The starting design was an antibody Fv directed at a cyclophilin-like domain-containing protein from Holdemania filiformis.

Target: MRIQIESETVTILCELNDSQAAADLVVQLPLTIEVENFSTNEKTFYPPEKLDISDAQLANAEKGTLAYYSPWADVVLFYDHFGQGSQLYELGQVIDGIDEIEALSGTITITVSE

Starting design: VH: EVQLVQSGAEVKKPGASVKVSCKASGYTFTGGNMYWVRQAPGQGLEWIGEINLYRGKANFNEKFKSRATLTVDTSTSTAYLELSSLRSEDTAVYYCARDRPFDYWGQGTLVTVSS VL: DIQMTQSPSSLSASVGDRVTITCKASQNINYALAWFQQKPGKAPKGLIYSADTLESGVPSRFSGSGSGTDFTLTISSLQPEDFATYYCQQSYRNTITFGQGTKVEIK

Co-folded model of the target and the binder:
Amino acid sequence: MRIQIESETVTILCELNDSQAAADLVVQLPLTIEVENFSTNEKTFYPPEKLDISDAQLANAEKGTLAYYSPWADVVLFYDHFGQGSQLYELGQVIDGIDEIEALSGTITITVSE
Amino acid sequence: EVQLVQSGAEVKKPGASVKVSCKASGYTFTGGNMYWVRQAPGQGLEWIGEINLYRGKANFNEKFKSRATLTVDTSTSTAYLELSSLRSEDTAVYYCARDRPFDYWGQGTLVTVSS
Amino acid sequence: DIQMTQSPSSLSASVGDRVTITCKASQNINYALAWFQQKPGKAPKGLIYSADTLESGVPSRFSGSGSGTDFTLTISSLQPEDFATYYCQQSYRNTITFGQGTKVEIK
């Protein structure tokens, strides 16, 4: 399953894995929502409903990793290295637009792609 | 086992600086962030800021931004908080914490600012 | 700044009592809410994250609920080791703030 994340100037395409968490994100789409920068390596947004991580794998996050941080219930798009952290679960990977992640800002739209 | 061990208590005069260390073991030091929180005597908890352990970049509570510096030394697996221009209201126990974001806490460092 | 207001500031209770503590956020924080327990002279200990998810090893008598602006920590049957101060903490949108704390004391 592919999703598209867009701002006025940036378009990013992600391939989602087959976890329940990824499926729970897709069921909430389309979304028009705010994206925030966190730290020096993350763009984050808060889906309206929490994602089920019961079958999710811990992420080893690098530039282009799409993950879910269950303690904060936010979806994270990494634009630089993070590595492993407890309760950080992989949702998928960026397959196009990886160098544009850091430029995401403001209101974004998230839709199923294809 | 993850452990965060902080430096010992400090007594400082107003206007001085203090540097508190937080040494991590049992965890990949360069993954995630280190968070700093303080607690004045008889008061609640107050977030100071955080530092990304891989890049060494920090984000701060606006209250502390002009006086606080966060650094890391990956060769010793140690993070540091430096707070300058100390005032008596800076008297507090200073904690480091990491993961989840506060799953693991240091033992605390008492900093006393008195003339 | 997102302000977190806890109620009550303190309470007295007996072993076996049901205890309820509330936390209100000054704006919508989604589910980005954690609960901590702190005993005198000790660092805080995490109980609940994401509003309603128990930390590993936390007894099932603790539960959390809520989303948005109104959150509740419940202890269904208070035990002697539960006399402590409890803090809520929000972590929404690049900020972290704590409630002022609720002290639970022996009646």

Residues are numbered sequentially along each chain, and binder residues carry the label VH or VL. The structures and the binding changes alike were predicted for each variant, not measured.

The Fv sat across target strands and loops. In CDR-H2, VH Tyr54 lay against target His81 and VH Arg55 formed a salt bridge with target Asp80, while CDR-H3 reached target Tyr69 and Ser86. VL Ala32 and Ser91 met target Trp72, VL Tyr49 and Ser50 covered target Pro71, and CDR-L3 touched target Glu36, Phe38 and Tyr46. Each mutant was built on the working design, the best so far, and compared with it.

## Mutant 1

With VH Gly31Asp and VH Leu53Ser, predicted binding went up. The glycine in CDR-H1 had only grazed target Phe82 and Gln84. Aspartate supplied hydrogen-bond acceptors for target His81 and the Gln84 backbone, and rested against Gly83. VH position 53 made no steady contact before or after, so the aspartate seemed the likelier contributor, although this pair could not prove it. Both substitutions entered the working design.

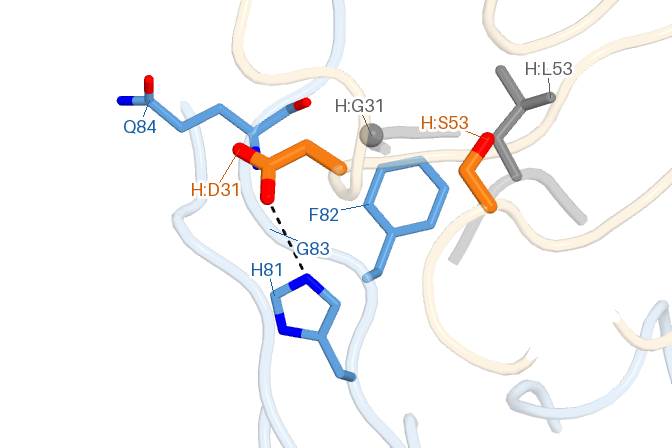
VH Gly31Asp and Leu53Ser are shown with target His81, Phe82, Gly83 and Gln84, with old side chains gray, new ones orange and target residues blue. Each close-up shows one of several predicted models, with close polar atoms joined by dashes; some don't hold up in repeat predictions, and the text doesn't count them.

## Mutant 2

For the variant with VL Tyr31Thr and VL Ser91Trp, the interface was predicted to bind worse. VL Tyr31 had hydrogen-bonded to target Glu49 and leaned on Lys50, whereas the shorter threonine only brushed target Ala73. VL Trp91 packed against target Phe38 and Trp72 but lacked the serine's hydrogen bonds to Trp72 and Tyr46. The added aromatic contact apparently did not repay the polar losses, and the pair was dropped.

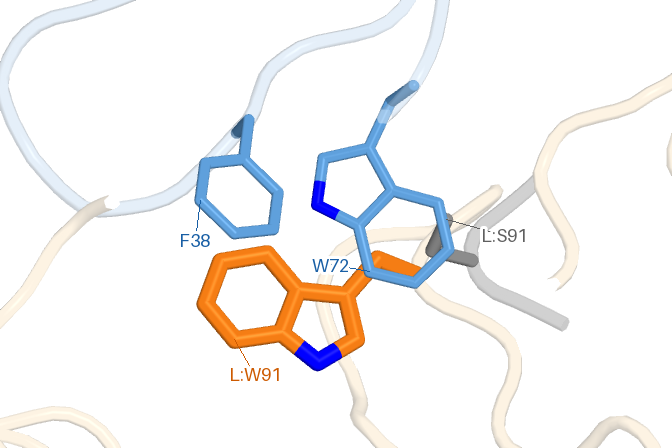
VL Ser91Trp is shown with target Phe38 and Trp72.

## Mutant 3

VH Tyr35Val, VH Tyr54Ile and VL Tyr31Ile greatly weakened predicted binding. VH Tyr35 had lightly touched target Phe38 and Trp72, VH Tyr54 had met target His81, and VL Tyr31 had engaged target Glu49 and Lys50. Each replacement removed a ring and a hydroxyl, but the mutant had no reliable modeled pose from which to assign blame. The tyrosines stayed.

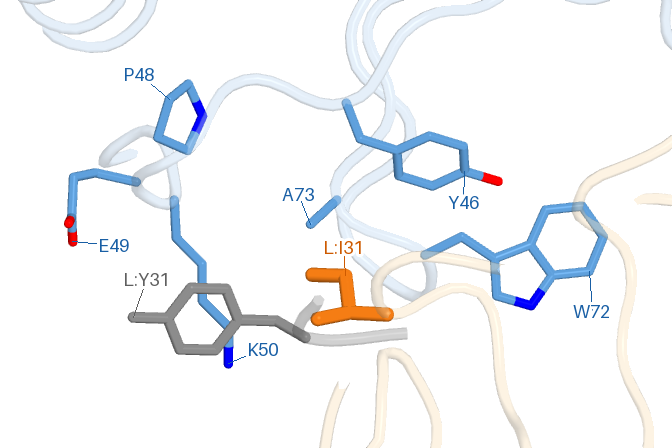
VL Tyr31Ile is shown at the site of target Tyr46, Glu49, Lys50 and Trp72.

## Mutant 4

VH Tyr54Thr with VH Pro101Asn rendered the binder less potent in the prediction. Threonine kept the contact with target His81. In CDR-H3, the proline had scarcely reached target Trp72, while asparagine packed on target Tyr69 and Pro71 and hydrogen-bonded to Tyr69 and Ser86. Elsewhere, VL Tyr31 and Thr53 lost their hydrogen bonds to target Glu49 and Lys50. Those losses may have outweighed the local gains, and neither substitution was kept.

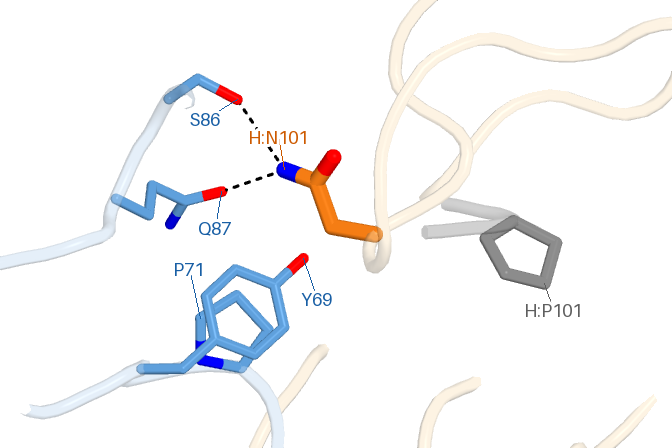
VH Pro101Asn is shown with target Tyr69, Pro71, Ser86 and Gln87, with the old binder laid onto the new pose.

## Mutant 5

Our calculations indicated that VH Asp31Gly disfavored complex formation. The hydrogen bonds to target His81 and the Gln84 backbone disappeared, as did the packing on Gly83, leaving a faint contact with Phe82. Because VH Ser53 remained, this reversion isolated the aspartate's contribution, which probably came from its hold on that target loop. VH Asp31 was retained.

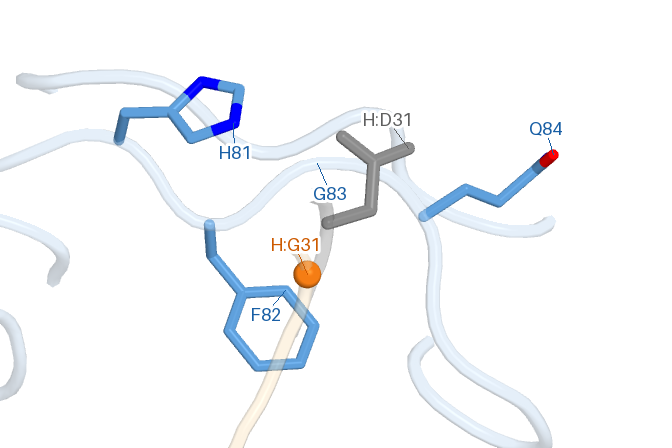
VH Asp31Gly is shown with target His81, Phe82, Gly83 and Gln84.

## Mutant 6

When VH Asp31Gly, VH Gly32Tyr and VH Arg100Pro were modeled, the complex was strongly destabilized. No dependable pose emerged. Besides the aspartate's bonds, these positions had provided a backbone-to-backbone hydrogen bond from VH Gly32 to target Phe82, and VH Arg100's salt bridge to target Glu42 and packing on Tyr69 and Trp72. Tyrosine might have crowded the close backbone approach, and proline might have distorted CDR-H3. All three were discarded.

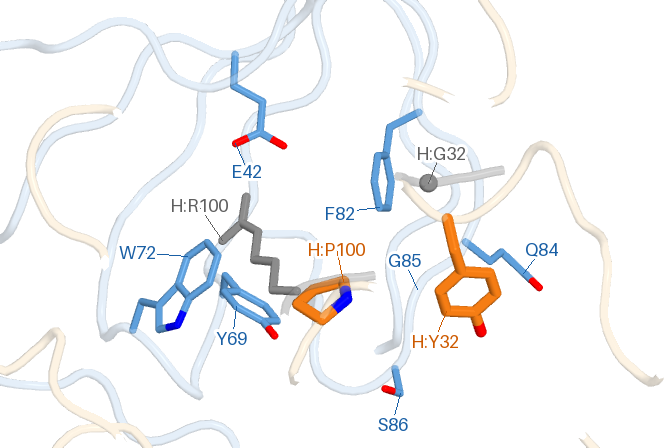
VH Arg100Pro and Gly32Tyr are shown at the site of target Glu42, Tyr69, Trp72 and Phe82.

## Mutant 7

With VH Arg100Met, predicted binding stayed about level. Methionine gave up the salt bridge to target Glu42 but still packed on Tyr69 and Trp72, adding Pro71 and a backbone hydrogen bond to Tyr69. VH Asn33 lost its bond to target Ser39. The charge thus appeared dispensable when a long side chain still lay against the aromatic rings. The working design kept arginine.

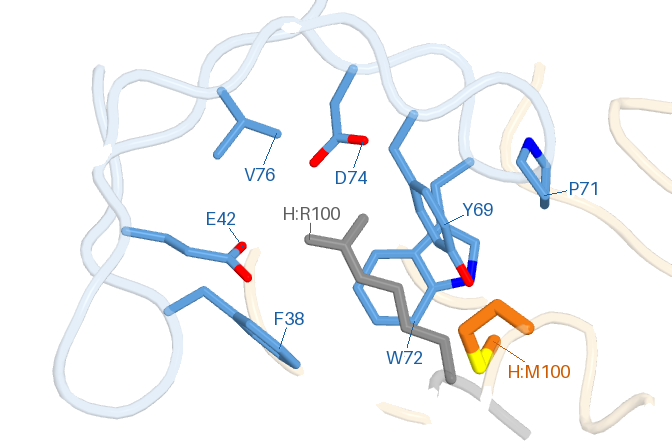
VH Arg100Met is shown with target residues including Glu42, Tyr69, Pro71 and Trp72.

## Mutant 8

For the variant with VH Asn33Glu, VH Tyr54Glu and VL Tyr92Arg, the interface was predicted to bind better. VH Glu33 preserved the hydrogen bond to target Ser39 and also reached Phe82, while VH Glu54 still lay against target His81. VL Arg92 kept the packing on target Tyr46 and added a salt bridge to Glu36, a sensible match for a site with both a ring and an acid.

VH Lys57 also paired with target Asp80, though VH Asp31 lost its hydrogen bonds. No single substitution could be credited, and all three were carried forward.

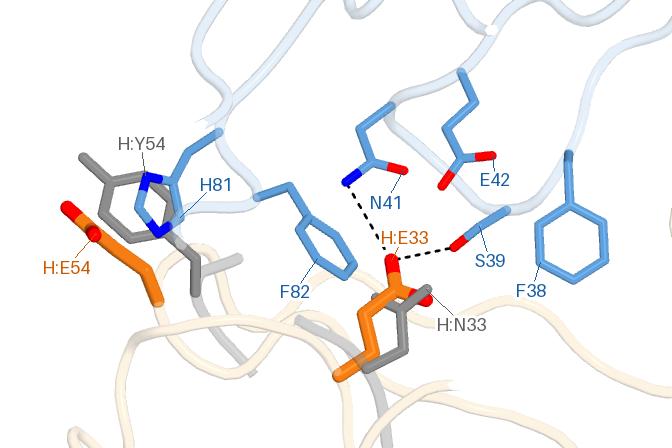
VH Asn33Glu and Tyr54Glu are shown with target residues including Ser39, Glu42, His81 and Phe82.

## Mutant 9

VH Asp99His, VL Tyr49Met and VL Arg93Ser sharply weakened predicted binding. VH Asp99 had hydrogen-bonded to the side chain and backbone of target Ser86, which histidine only skimmed. VL Met49, a framework residue, stayed on target Pro71 but lost the tyrosine's contact with Ser70 and hydrogen bond to Gln87. VL Ser93 lacked the arginine's backbone bond to target Glu36. The decline plausibly reflected these combined losses, and the mutant was set aside.

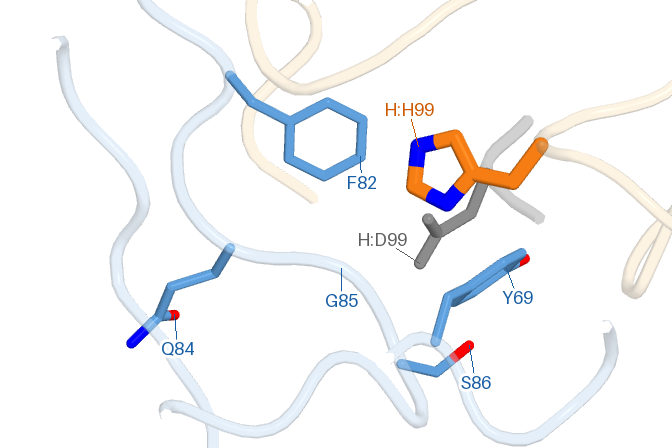
VH Asp99His is shown with target Tyr69, Phe82, Gln84, Gly85 and Ser86.

## Mutant 10

VH Asp103Ser with VL Arg92Phe rendered the binder much less potent in the prediction. VH Ser103 did not maintain the aspartate's hydrogen bond to target Ser86. VL Phe92 still packed on target Tyr46 but could not form a salt bridge with Glu36, and VH Lys57 lost its pairing with target Asp80. Nonpolar packing seemed a poor exchange for these polar links, so the working design was unchanged.

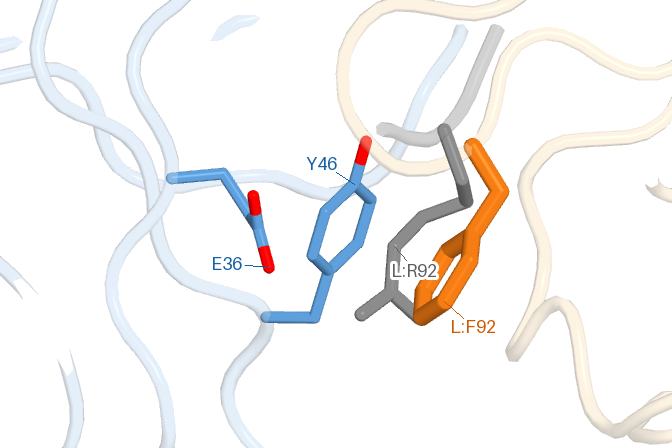
VL Arg92Phe is shown with target Glu36 and Tyr46.

## Mutant 11

Our calculations indicated that VL Ala32Arg with VL Arg93Lys disfavored complex formation. VL Arg32 kept the alanine's contact with target Trp72, and added a hydrogen bond to Tyr46 and a salt bridge to Asp74. However, VL Lys93 lost the backbone bond to target Glu36, and VL Tyr49 and Ile96 stopped packing on target Gln87 and Phe38, respectively. The bulky arginine may have shifted VL, but the lysine could equally have been responsible. Neither was adopted.

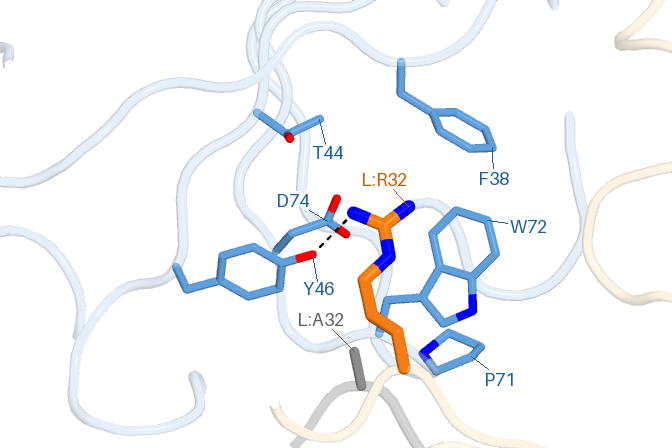
VL Ala32Arg is shown with target residues including Tyr46, Trp72 and Asp74.

## Mutant 12

When VH Gly32Tyr, VH Tyr35Arg and VH Asp103Arg were modeled, the complex was severely destabilized. The original residues had, in order, bonded to the target Phe82 backbone, grazed Phe38 and bonded to Ser86. The mutant could not be placed with confidence, so the cause remained open. It shared VH Gly32Tyr with mutant 6, which cast suspicion on bulk there without isolating it. None was kept.

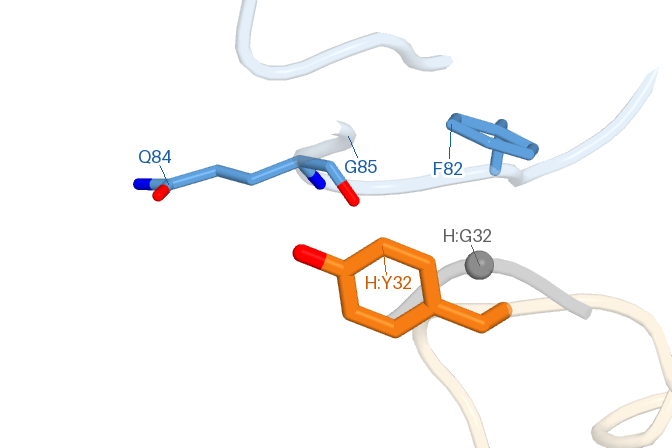
VH Gly32Tyr is shown at the site of target Phe82, Gln84 and Gly85.

## Mutant 13

With VL Tyr49Trp and VL Asn94His, predicted binding hardly moved. Tryptophan remained on target Pro71 but gave up Ser70 and Gln87. Histidine exchanged the asparagine's packing on target Asn37 and Phe38, and its bond to the Ser39 backbone, for a bond to the Asn37 backbone. The contacts did not explain why these losses cost so little. The working design stood.

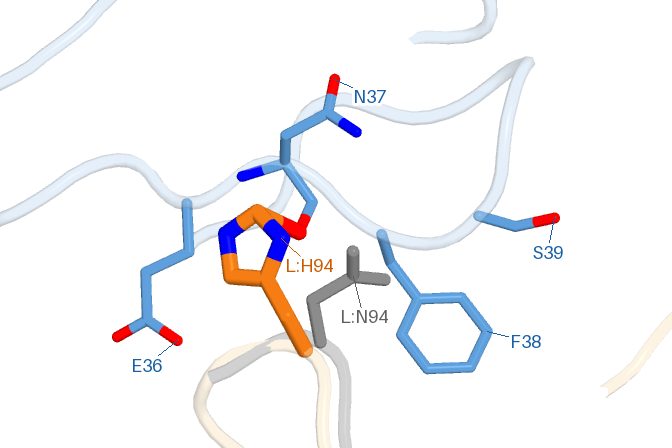
VL Asn94His is shown with target Glu36, Asn37, Phe38 and Ser39.

## Mutant 14

For the variant with VH Tyr35Phe and VL Arg92Val, the interface was predicted to bind worse. VH Phe35 packed on target Phe38, which the tyrosine had only brushed. VL Val92 held on to target Tyr46 but lost the salt bridge to Glu36. As in mutant 10, losing that bridge accompanied a decline, suggesting that the charge mattered, although both tests included a second substitution. The pair was dropped.

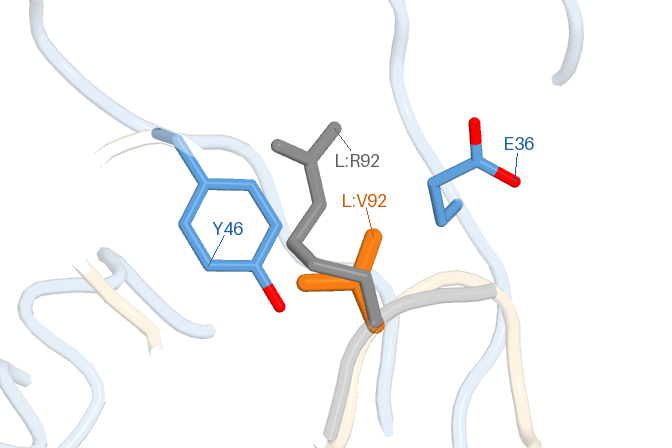
VL Arg92Val is shown with target Glu36 and Tyr46.

## Mutant 15

VH Pro101Leu greatly improved predicted binding. Proline had packed only on target Pro71, whereas leucine spanned Pro71 and Tyr69. Asparagine had reached both in mutant 4, so the benefit probably lay in covering these rings with a nonpolar side chain.

VH Asp31 regained its bond to the target Gln84 backbone, and VL Ser50 bonded to the target Pro71 backbone. The gain came despite lost hydrogen bonds from VH Glu33, Asp99 and Arg100, and despite VH Glu33 lying near the like-charged target Glu42. Leucine entered the working design.

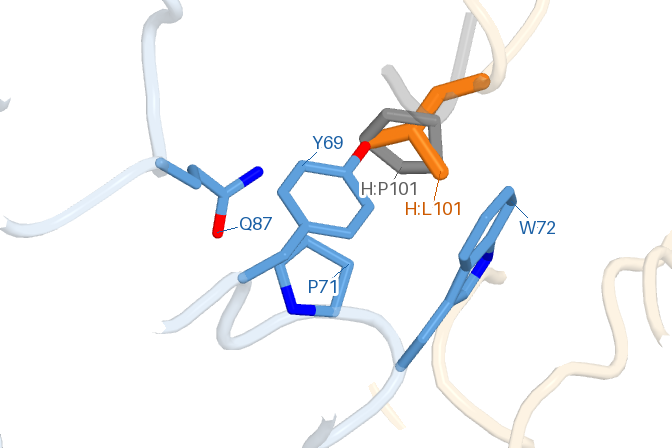
VH Pro101Leu is shown with target Tyr69, Pro71, Trp72 and Gln87.

## Mutant 16

VH Arg100Lys rendered the binder neither more nor less potent in the prediction. Lysine reproduced the packing on target Phe38, Tyr69 and Trp72 and the salt bridge to Glu42. Together with the methionine result, this suggested that a long, flexible side chain mattered more than its particular tip. Arginine was retained.

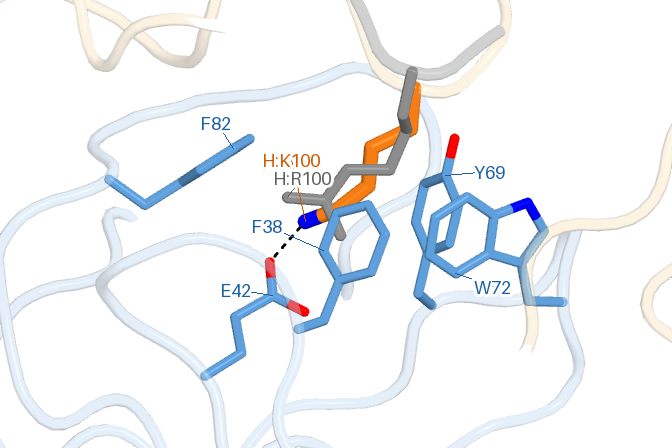
VH Arg100Lys is shown with target Phe38, Glu42, Tyr69, Trp72 and Phe82.

## Mutant 17

Our calculations indicated that VH Arg55Asn with VH Leu101Pro strongly disfavored complex formation. Asparagine reduced the salt bridge with target Asp80 to a hydrogen bond and lost the packing on Asp80 and His81. Proline gave up target Pro71 and scarcely reached Tyr69. Given mutant 15, removing leucine could have explained much of the decline, leaving the cost of VH Arg55Asn uncertain. Both were discarded.

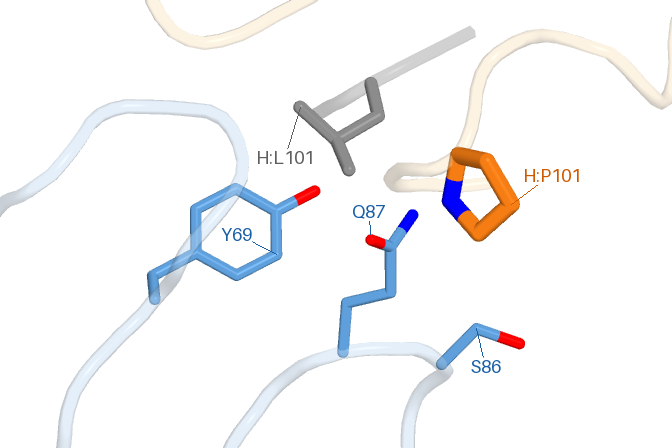
VH Leu101Pro is shown with target Tyr69, Ser86 and Gln87, with the old binder laid onto the new pose.

## The resulting design

The best design was mutant 15, which carried VH Gly31Asp, Asn33Glu, Leu53Ser, Tyr54Glu and Pro101Leu, together with VL Tyr92Arg. It had a confidently modeled interface and was predicted to bind far better than the starting Fv.

Final design: VH: EVQLVQSGAEVKKPGASVKVSCKASGYTFTDGEMYWVRQAPGQGLEWIGEINSERGKANFNEKFKSRATLTVDTSTSTAYLELSSLRSEDTAVYYCARDRLFDYWGQGTLVTVSS VL: DIQMTQSPSSLSASVGDRVTITCKASQNINYALAWFQQKPGKAPKGLIYSADTLESGVPSRFSGSGSGTDFTLTISSLQPEDFATYYCQQSRRNTITFGQGTKVEIK

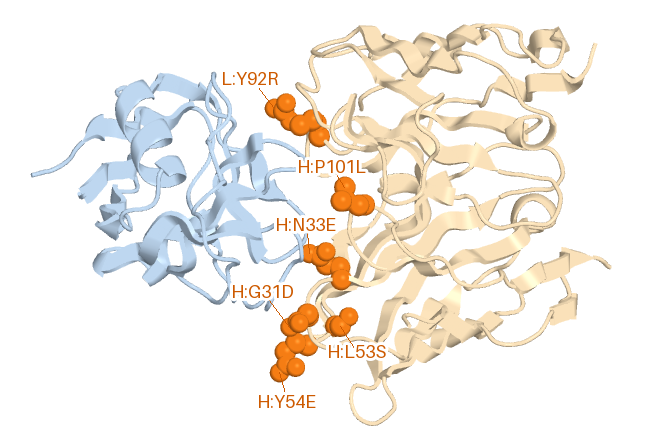
The whole final complex is shown with the target pale blue, the binder pale orange and side chains that differ from the start as orange spheres.

The predictions favored nonpolar cover at the center of this site. The clearest preference was leucine over proline at VH 101, against target Tyr69 and Pro71. Beside it, VH 100 accepted arginine, lysine or methionine, all long enough to lie along target Tyr69 and Trp72.

Around this center, the predictions favored polar partners. Aspartate at VH 31, facing the target loop from His81 to Gln84, was supported by a single substitution. Evidence from combined substitutions pointed to arginine at VL 92 for target Glu36 and Tyr46, while VH Arg55 and Lys57 supplied positive charge at target Asp80 in the best model.

The changes to avoid were less certain because they came in groups. They included bulk at VH Gly32 or at VL Ala32 and Ser91, nonpolar residues at VL 92, and replacement of VL Tyr31 or of VH Asp99 and Asp103. Overall, the predictions favored filling the Tyr69 and Pro71 patch of the target while preserving close backbone approaches and the charge pairs at its Glu36 and Asp80.